Interviewer: Which surface of the target, the bacterial UPF0225 protein EYO95_13185, does this minibinder cover? Here are the sequences.

Target: MNNDLCPCLSQLSYSECCEPLHKKQQGAENAEQLMRSRYSAFYLAEVDYLIATLHPSKRRSDERELLQSTINNTQWLGLNVLDHQQKNELAEVEFVAFYQDNPVGQLHERSRFTCESGEWFYHDGILLPAIKLGRNDPCFCGSGKKLKRCHG

Starting binder: NEEEEIEEMLKELREEAKEMPEELREEAENIIEELEKLRKTEDPEEAEEIIKSLKKKIPKFAKFFFSAMRDTIHLIYMLFNKLKKQKQQ

Backbone model:
Amino acid sequence: MNNDLCPCLSQLSYSECCEPLHKKQQGAENAEQLMRSRYSAFYLAEVDYLIATLHPSKRRSDERELLQSTINNTQWLGLNVLDHQQKNELAEVEFVAFYQDNPVGQLHERSRFTCESGEWFYHDGILLPAIKLGRNDPCFCGSGKKLKRCHG
Amino acid sequence: NEEEEIEEMLKELREEAKEMPEELREEAENIIEELEKLRKTEDPEEAEEIIKSLKKKIPKFAKFFFSAMRDTIHLIYMLFNKLKKQKQQ
Repeated sequence: MNNDLCPCLSQLSYSECCEPLHKKQQGAENAEQLMRSRYSAFYLAEVDYLIATLHPSKRRSDERELLQSTINNTQWLGLNVLDHQQKNELAEVEFVAFYQDNPVGQLHERSRFTCESGEWFYHDGILLPAIKLGRNDPCFCGSGKKLKRCHG
Repeated sequence: NEEEEIEEMLKELREEAKEMPEELREEAENIIEELEKLRKTEDPEEAEEIIKSLKKKIPKFAKFFFSAMRDTIHLIYMLFNKLKKQKQQ
């Protein structure tokens, strides 16, 4: 893992990007970092991290079971972060997470985050329609290949 | 009462499905239709077949638990568990 790029597509190694957050050595500095770290946590099955970073008011008794089901039934392929806005202790991040399906699936969402006592939490969000991908755009997987030569 | 609660949960699910992107809407609507059939059936064998079908369909839809669909997926599982319990008594 130390030689691998972080799954969150930051282009940093995992050890320099999301690993310190997953190991609780530091908290996310902003909502975008939290969102990227949660994507990596789904990719790496860091279930305790996902529960801990979900706003306490949104946690349910079956949270662990449902998170594990998502992890078991989804192959994540990449992540594009499209927008990040913060106003005081409230933030929104718009992203597209790509998952294996035929054709490739998109989870396009504008998510809301709150900062409480210096800690960022995921709260909820709004689903948005799939985005159009250009054949000559870089692939969402971070390979550096054009979409038409990779996952397109 | 419980029947009123189930009716309100179904109403909420139908409203939430209308707000989904089209490809998700079709899958959600299929699940809602099977939940309604499970609610209405008095035939134990039919109920068992619907329960088996939902056990396969719901986890595939639950992959969206990652994101904005969390509340909807919780509601689907709550309703399924309530109906399943009713039909297995």

Designer: It covers a helical stretch of the target, including Glu63, Leu66 and Thr70, and neighbouring strands carrying Tyr99, Leu107 and Leu127. The binder uses its third and fourth helices and the loop between them. Every structure and binding outcome here is computed, not measured. Mutations are made in the template, meaning the best binder so far.

Interviewer: Take K63I with S67G. Binder Lys63 lies against target Tyr99; Ser67 touches target Leu107 and hydrogen-bonds to Glu109 and Tyr122. Should I expect binding to change?

Designer: Yes, greatly for the better, by prediction, and this becomes the template. Ile63 adds target Thr74, while Gly67 keeps only the backbone bond to Tyr122. Isoleucine may suit this largely nonpolar patch and glycine may ease the turn, but their effects aren't separated.

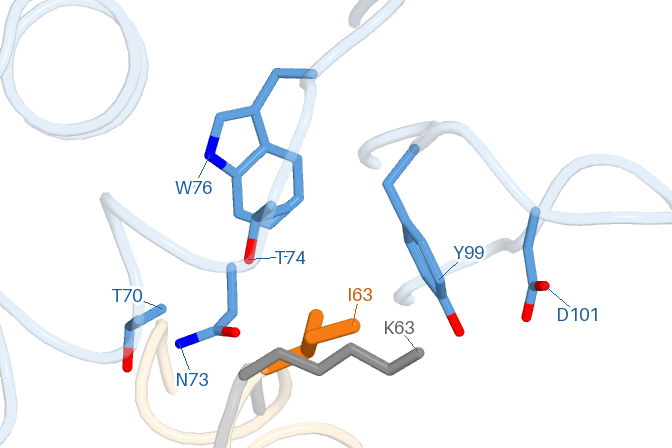
K63I near target Thr74, Trp76 and Tyr99, with the old side chain gray, the new one orange and target residues blue. Only one of the repeated predictions is pictured each time, with dashes for its possible hydrogen bonds; the description keeps to bonds found in a majority of the models.

Interviewer: Now P59V, A62I and Y77F. Pro59 grazes target Asn73, Ala62's backbone bonds to target Thr70, and Tyr77 rests on target Leu66. Is predicted binding weaker?

Designer: No, stronger, and all three enter the template. Val59 settles against Asn73, Ile62 covers target Ser69 and Thr70, and Phe77 adds target Asp62 and Glu65. Together they probably bury more of the target helix.

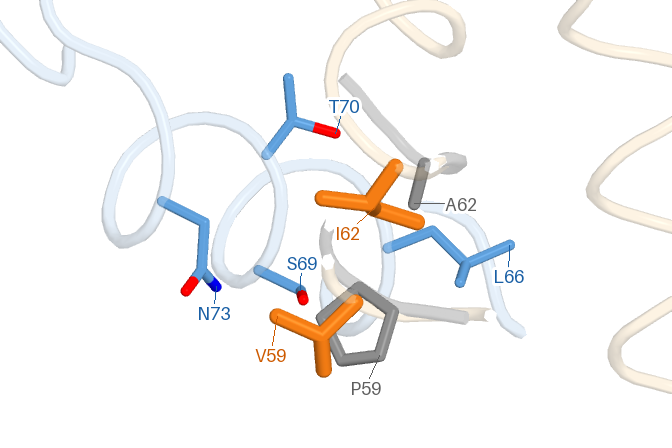
A62I and P59V beside target Leu66, Ser69, Thr70 and Asn73.

Interviewer: Consider P21L, I62L and R70K. Pro21 touches target Leu127, and Ile62 target Ser69 and Thr70. Arg70 contacts target Leu54, bonds to Lys58's backbone and forms a salt bridge with Glu63. Tighter, looser or the same?

Designer: Far looser in the prediction, with no reliable pose. Lysine keeps the charge but lacks arginine's broad hydrogen-bonding head, which may matter, though any of the three could be responsible.

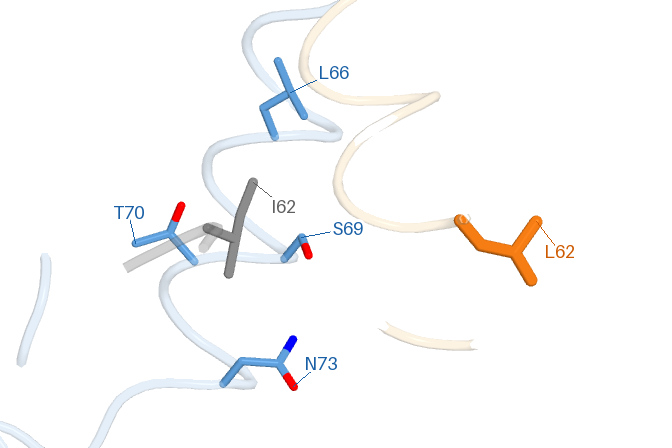
I62L, laid onto the template's pose, near target Ser69 and Thr70.

Interviewer: In H74F with F77T, His74 starts out hydrogen-bonded to target Asp62 and Glu63, and Phe77 against Asp62, Glu65 and Leu66. Does binding stay intact?

Designer: It is predicted to worsen. Phe74 sits against those acids without bonding to them, and the smaller Thr77 keeps only Leu66. Either loss could explain it.

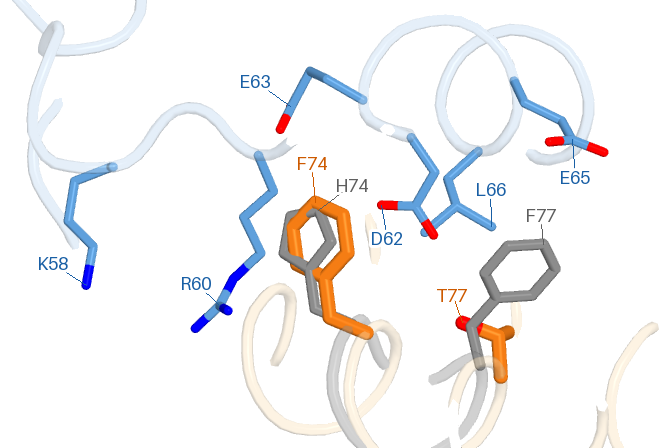
H74F and F77T near target Asp62, Glu63, Glu65 and Leu66.

Interviewer: R70F alone replaces the arginine that links target Lys58 and Glu63. Does it bind less well?

Designer: Much less well, as modelled. Phe70 touches target Leu54 and Lys58 but makes neither the hydrogen bond nor the salt bridge. Nonpolar bulk apparently cannot replace them.

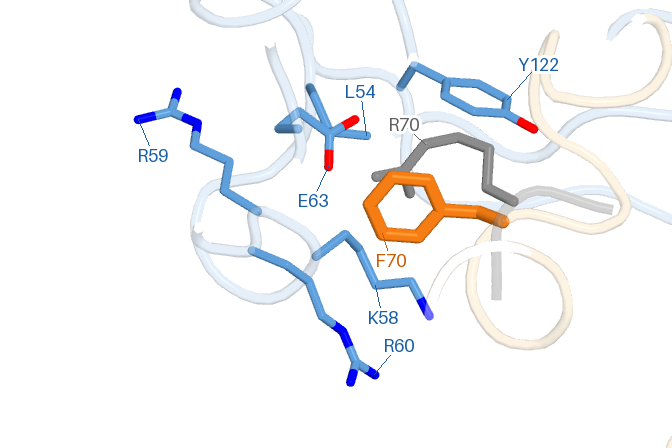
R70F among target Leu54, Lys58 and Glu63.

Interviewer: Lys60 has no lasting contact with the target. What's the verdict on K60R?

Designer: About the same predicted binding, so the template stays. Arginine finds no steady partner either and keeps the charge, so little change makes sense.

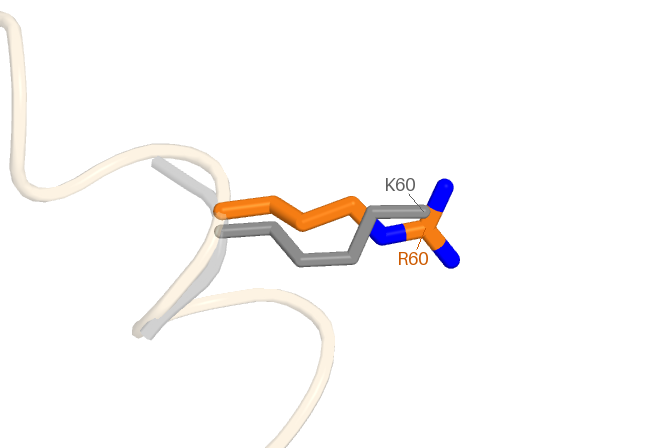
K60R, with no target residue close enough to draw.

Interviewer: Next is I62H with F64N. Ile62 covers target Ser69 and Thr70, and Phe64 target Leu107 and Leu127. Should I expect a change?

Designer: Yes, a predicted change for the worse. His62 hydrogen-bonds to Thr70 and Asn64 to target Tyr99, but position 64 leaves both leucines. The new bonds may not repay the lost hydrophobic burial.

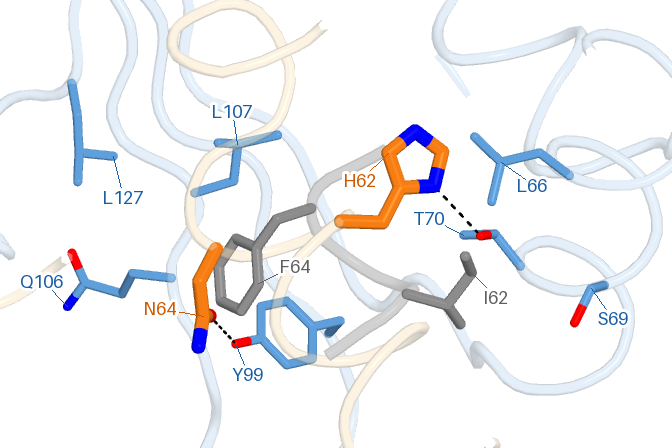
I62H and F64N near target Thr70, Tyr99, Leu107 and Leu127.

Interviewer: R70W with H74N changes both binder residues that bond to target Glu63. Is this mutant weaker than the template?

Designer: Far weaker by prediction, and no convincing pose emerges. Tryptophan is bulky and uncharged, and asparagine shorter than histidine, so both may serve that acidic patch poorly.

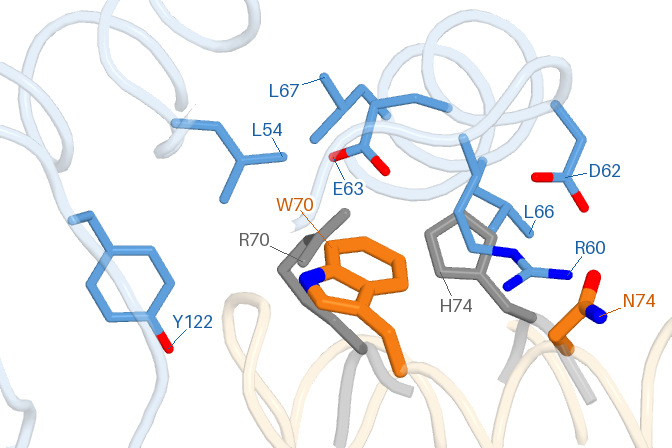
R70W and H74N near target Leu54, Asp62 and Glu63.

Interviewer: Take A68M and F77A. Ala68 nestles against target Glu109, Gly125, Ile126 and Leu127, while Phe77 lies along the target helix. Tighter, looser or unchanged?

Designer: Computed binding is far looser. Met68 keeps alanine's contacts, but Ala77 retains only target Leu66, which binder Ile73 no longer touches. Uncovering the helix is a plausible cost, though methionine may contribute.

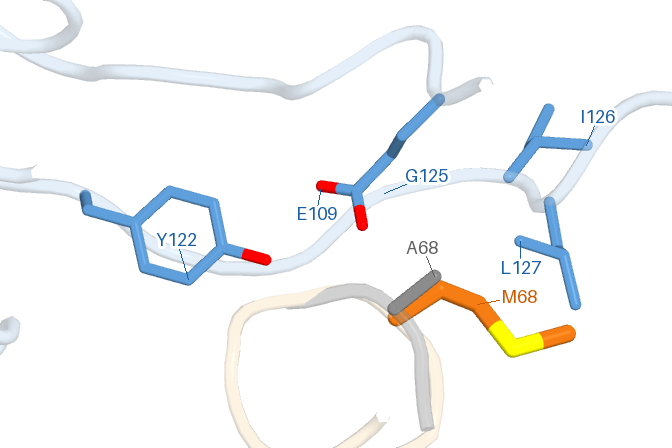
A68M beside target Glu109, Gly125, Ile126 and Leu127.

Interviewer: What about P21G with F65Y? Pro21 meets target Leu127, and Phe65 target Glu63, Leu66 and Leu67. Is binding preserved?

Designer: It is expected to weaken. Tyr65 keeps those partners and adds a hydrogen bond to Glu63, but Gly21 loses Leu127, and binder Gly67 its bond to target Tyr122. Added flexibility or a poorly accommodated hydroxyl could be the cause.

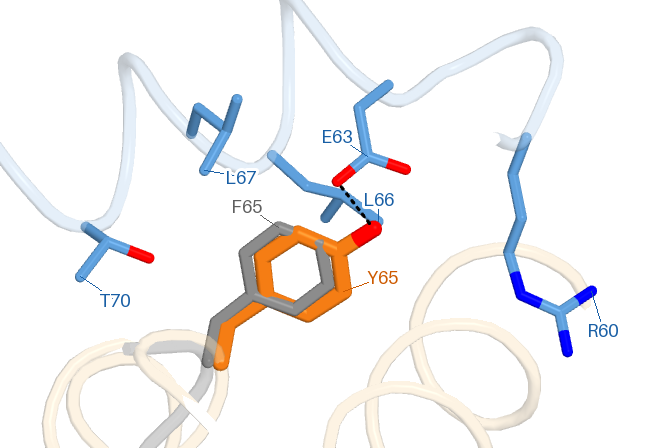
F65Y near target Glu63, Leu66 and Leu67.

Interviewer: R70Y puts a ring with a hydroxyl where arginine bonds to target Lys58 and Glu63. Does it bind less well?

Designer: Yes, far less well in the model. Tyr70 hydrogen-bonds to both Lys58's backbone and Glu63, yet cannot form a salt bridge. That suggests arginine's charge and shape matter beyond simply making the bonds.

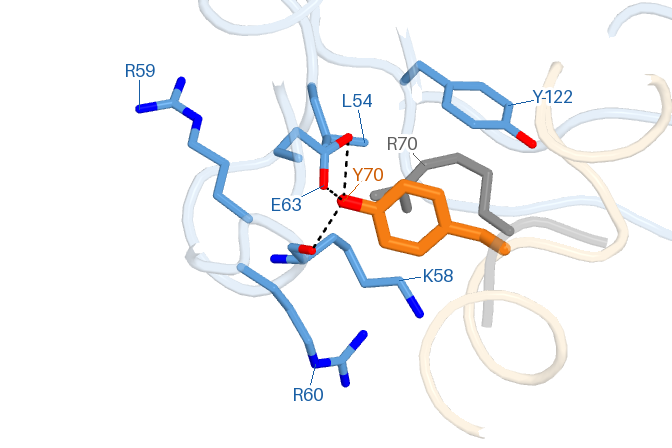
R70Y among target Leu54, Lys58 and Glu63.

Interviewer: Now F64K, F65Y and F66P. Phe64 covers target Leu107 and Leu127, Phe65 meets the target helix, and Phe66 reaches target Tyr39, Phe42, Trp76, Phe95 and Leu107. Your verdict?

Designer: Far looser, the prediction says. Lys64 only brushes the target, Tyr65 shifts to Leu127, and Pro66 keeps just Leu107. Much of the hydrophobic core of the interface appears lost.

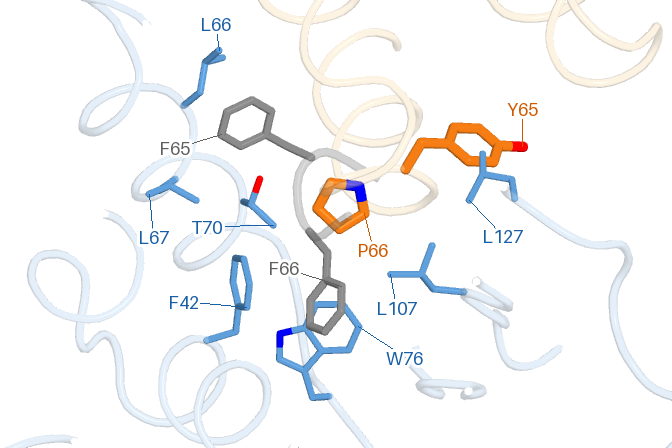
F66P and F65Y near target Phe42, Trp76, Leu107 and Leu127.

Interviewer: Consider E23Y, I63F and R70H. Glu23 bonds to target Ala130's backbone, Ile63 touches target Thr74, Trp76 and Tyr99, and Arg70 pairs with target Glu63. Should binding change?

Designer: Greatly for the worse, as computed. Tyr23 moves to target Leu128 and Pro129, Phe63 loses Trp76, and His70 bonds to Glu63 without a salt bridge. Losing arginine could suffice, judging by the single mutants.

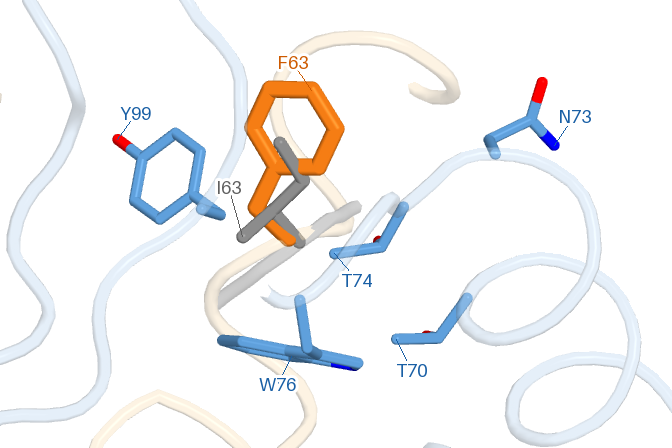
I63F beside target Thr74, Trp76 and Tyr99.

Interviewer: Pair I63F with F64H, then. Ile63 reaches target Trp76, and Phe64 covers the two strand leucines. Is binding weaker?

Designer: Yes, predicted to be much weaker. Phe63 trades Trp76 for target Leu107, while His64 hardly meets either leucine. A more polar ring probably suits them poorly, though I63F may share the cost.

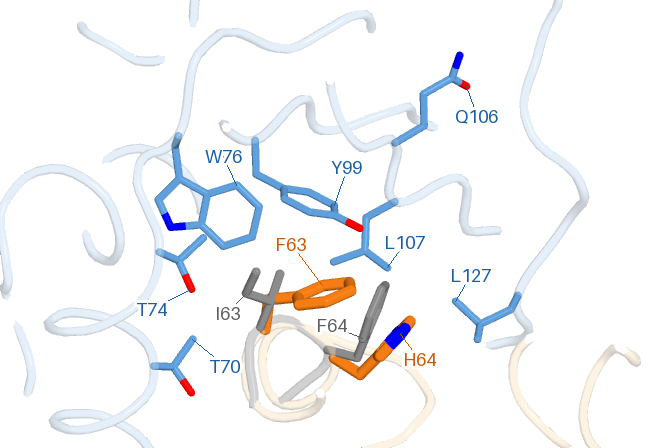
I63F and F64H near target Trp76, Tyr99, Leu107 and Leu127.

Interviewer: Take F66M, G67A and F77N. Phe66 sits in the target's aromatic pocket, Gly67 bonds to target Tyr122, and Phe77 covers the target helix. Tighter, looser or the same?

Designer: Looser, by prediction. Met66 keeps most pocket contacts, Ala67 adds target Leu107 and Glu109, and Asn77 hydrogen-bonds to target Asp62 and Glu65. The contacts don't readily explain the drop, though two aromatic rings are gone.

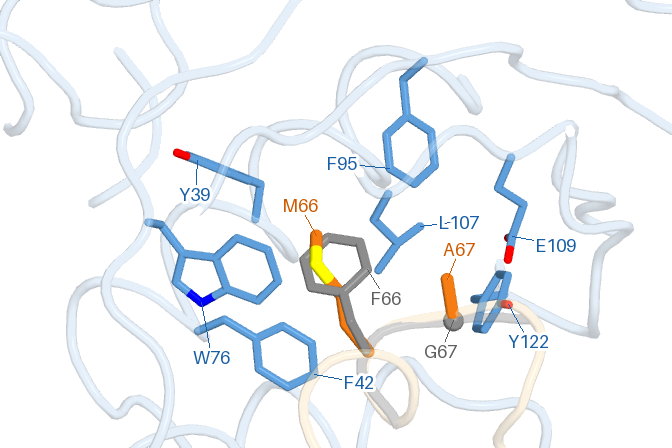
F66M and G67A near target Phe42, Trp76, Leu107 and Tyr122.

Interviewer: A68Q alone replaces the alanine tucked against target Glu109 and Gly125 through Leu127. Should I expect binding to change?

Designer: Yes, it is predicted to improve, and this becomes the template. Gln68 hydrogen-bonds to Leu127's backbone and the pose shifts. Binder Lys60 gains a salt bridge with target Asp101, while binder Pro21 leaves Leu127. The benefit may come from the new bond or the whole rearrangement.

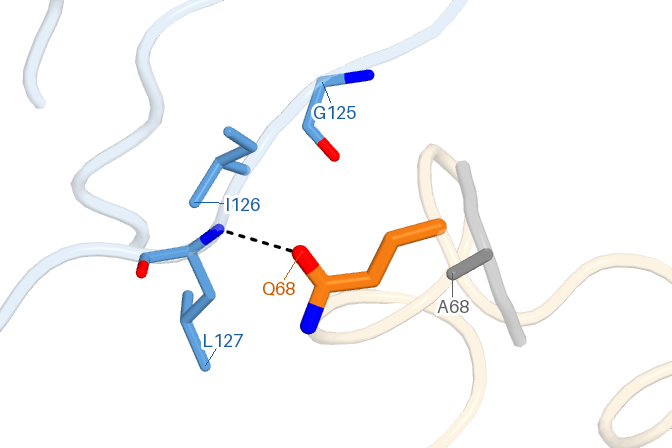
A68Q near target Gly125, Ile126 and Leu127, with the earlier binder laid onto the mutant's pose.

Interviewer: Now I62T, F64L and I73M. Ile62 and Ile73 both touch target Leu66, and Phe64 lies on target Tyr99 and Leu127. Does this mutant bind less well?

Designer: Far less well, as predicted. Thr62 makes only a backbone bond to target Thr70, Leu64 and Met73 scarcely reach the target, and the Asp101 salt bridge disappears. Poorer packing at several sites probably adds up.

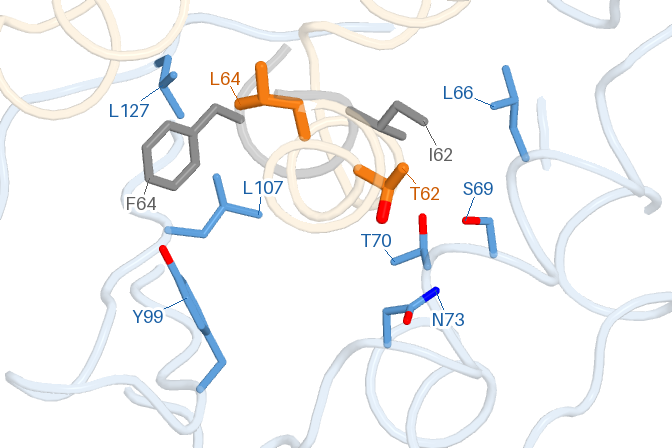
F64L and I62T near target Leu66, Thr70, Tyr99 and Leu127.

Interviewer: Which design is best overall, and what does this target want?

Designer: The one carrying P59V, A62I, K63I, S67G, A68Q and Y77F, predicted to bind far better than the start: NEEEEIEEMLKELREEAKEMPEELREEAENIIEELEKLRKTEDPEEAEEIIKSLKKKIVKFIIFFFGQMRDTIHLIFMLFNKLKKQKQQ

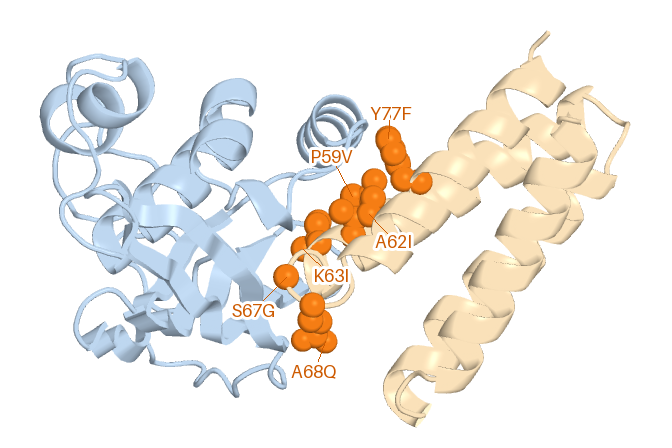
The whole final complex, with the target pale blue, the binder pale orange and side chains that differ from the start as orange spheres.

Designer: The predictions favor a hydrophobic centre beside a polar anchor. The anchor is binder Arg70, reaching target Glu63 and the Lys58 backbone, with binder His74 bonding to target Asp62 and Glu63. Aromatic replacements for that arginine fare badly, even when they hydrogen-bond.

For the centre, they favor phenylalanines at binder positions 64 to 66 and isoleucine at 63, against target Trp76, Tyr99, Leu107, Leu127 and nearby leucines. Binder Val59, Ile62, Ile73 and Phe77 cover the target helix, mainly around Leu66. Most of these preferences come from combined mutations, so individual contributions are uncertain.

In the binder's loop, they favor Gly67 and Gln68, which in the final pose bond to the backbone of target Gly125 and Leu127. Avoid small or polar replacements at binder positions 64 and 77, and don't assume an extra hydrogen bond makes up for lost packing or charge.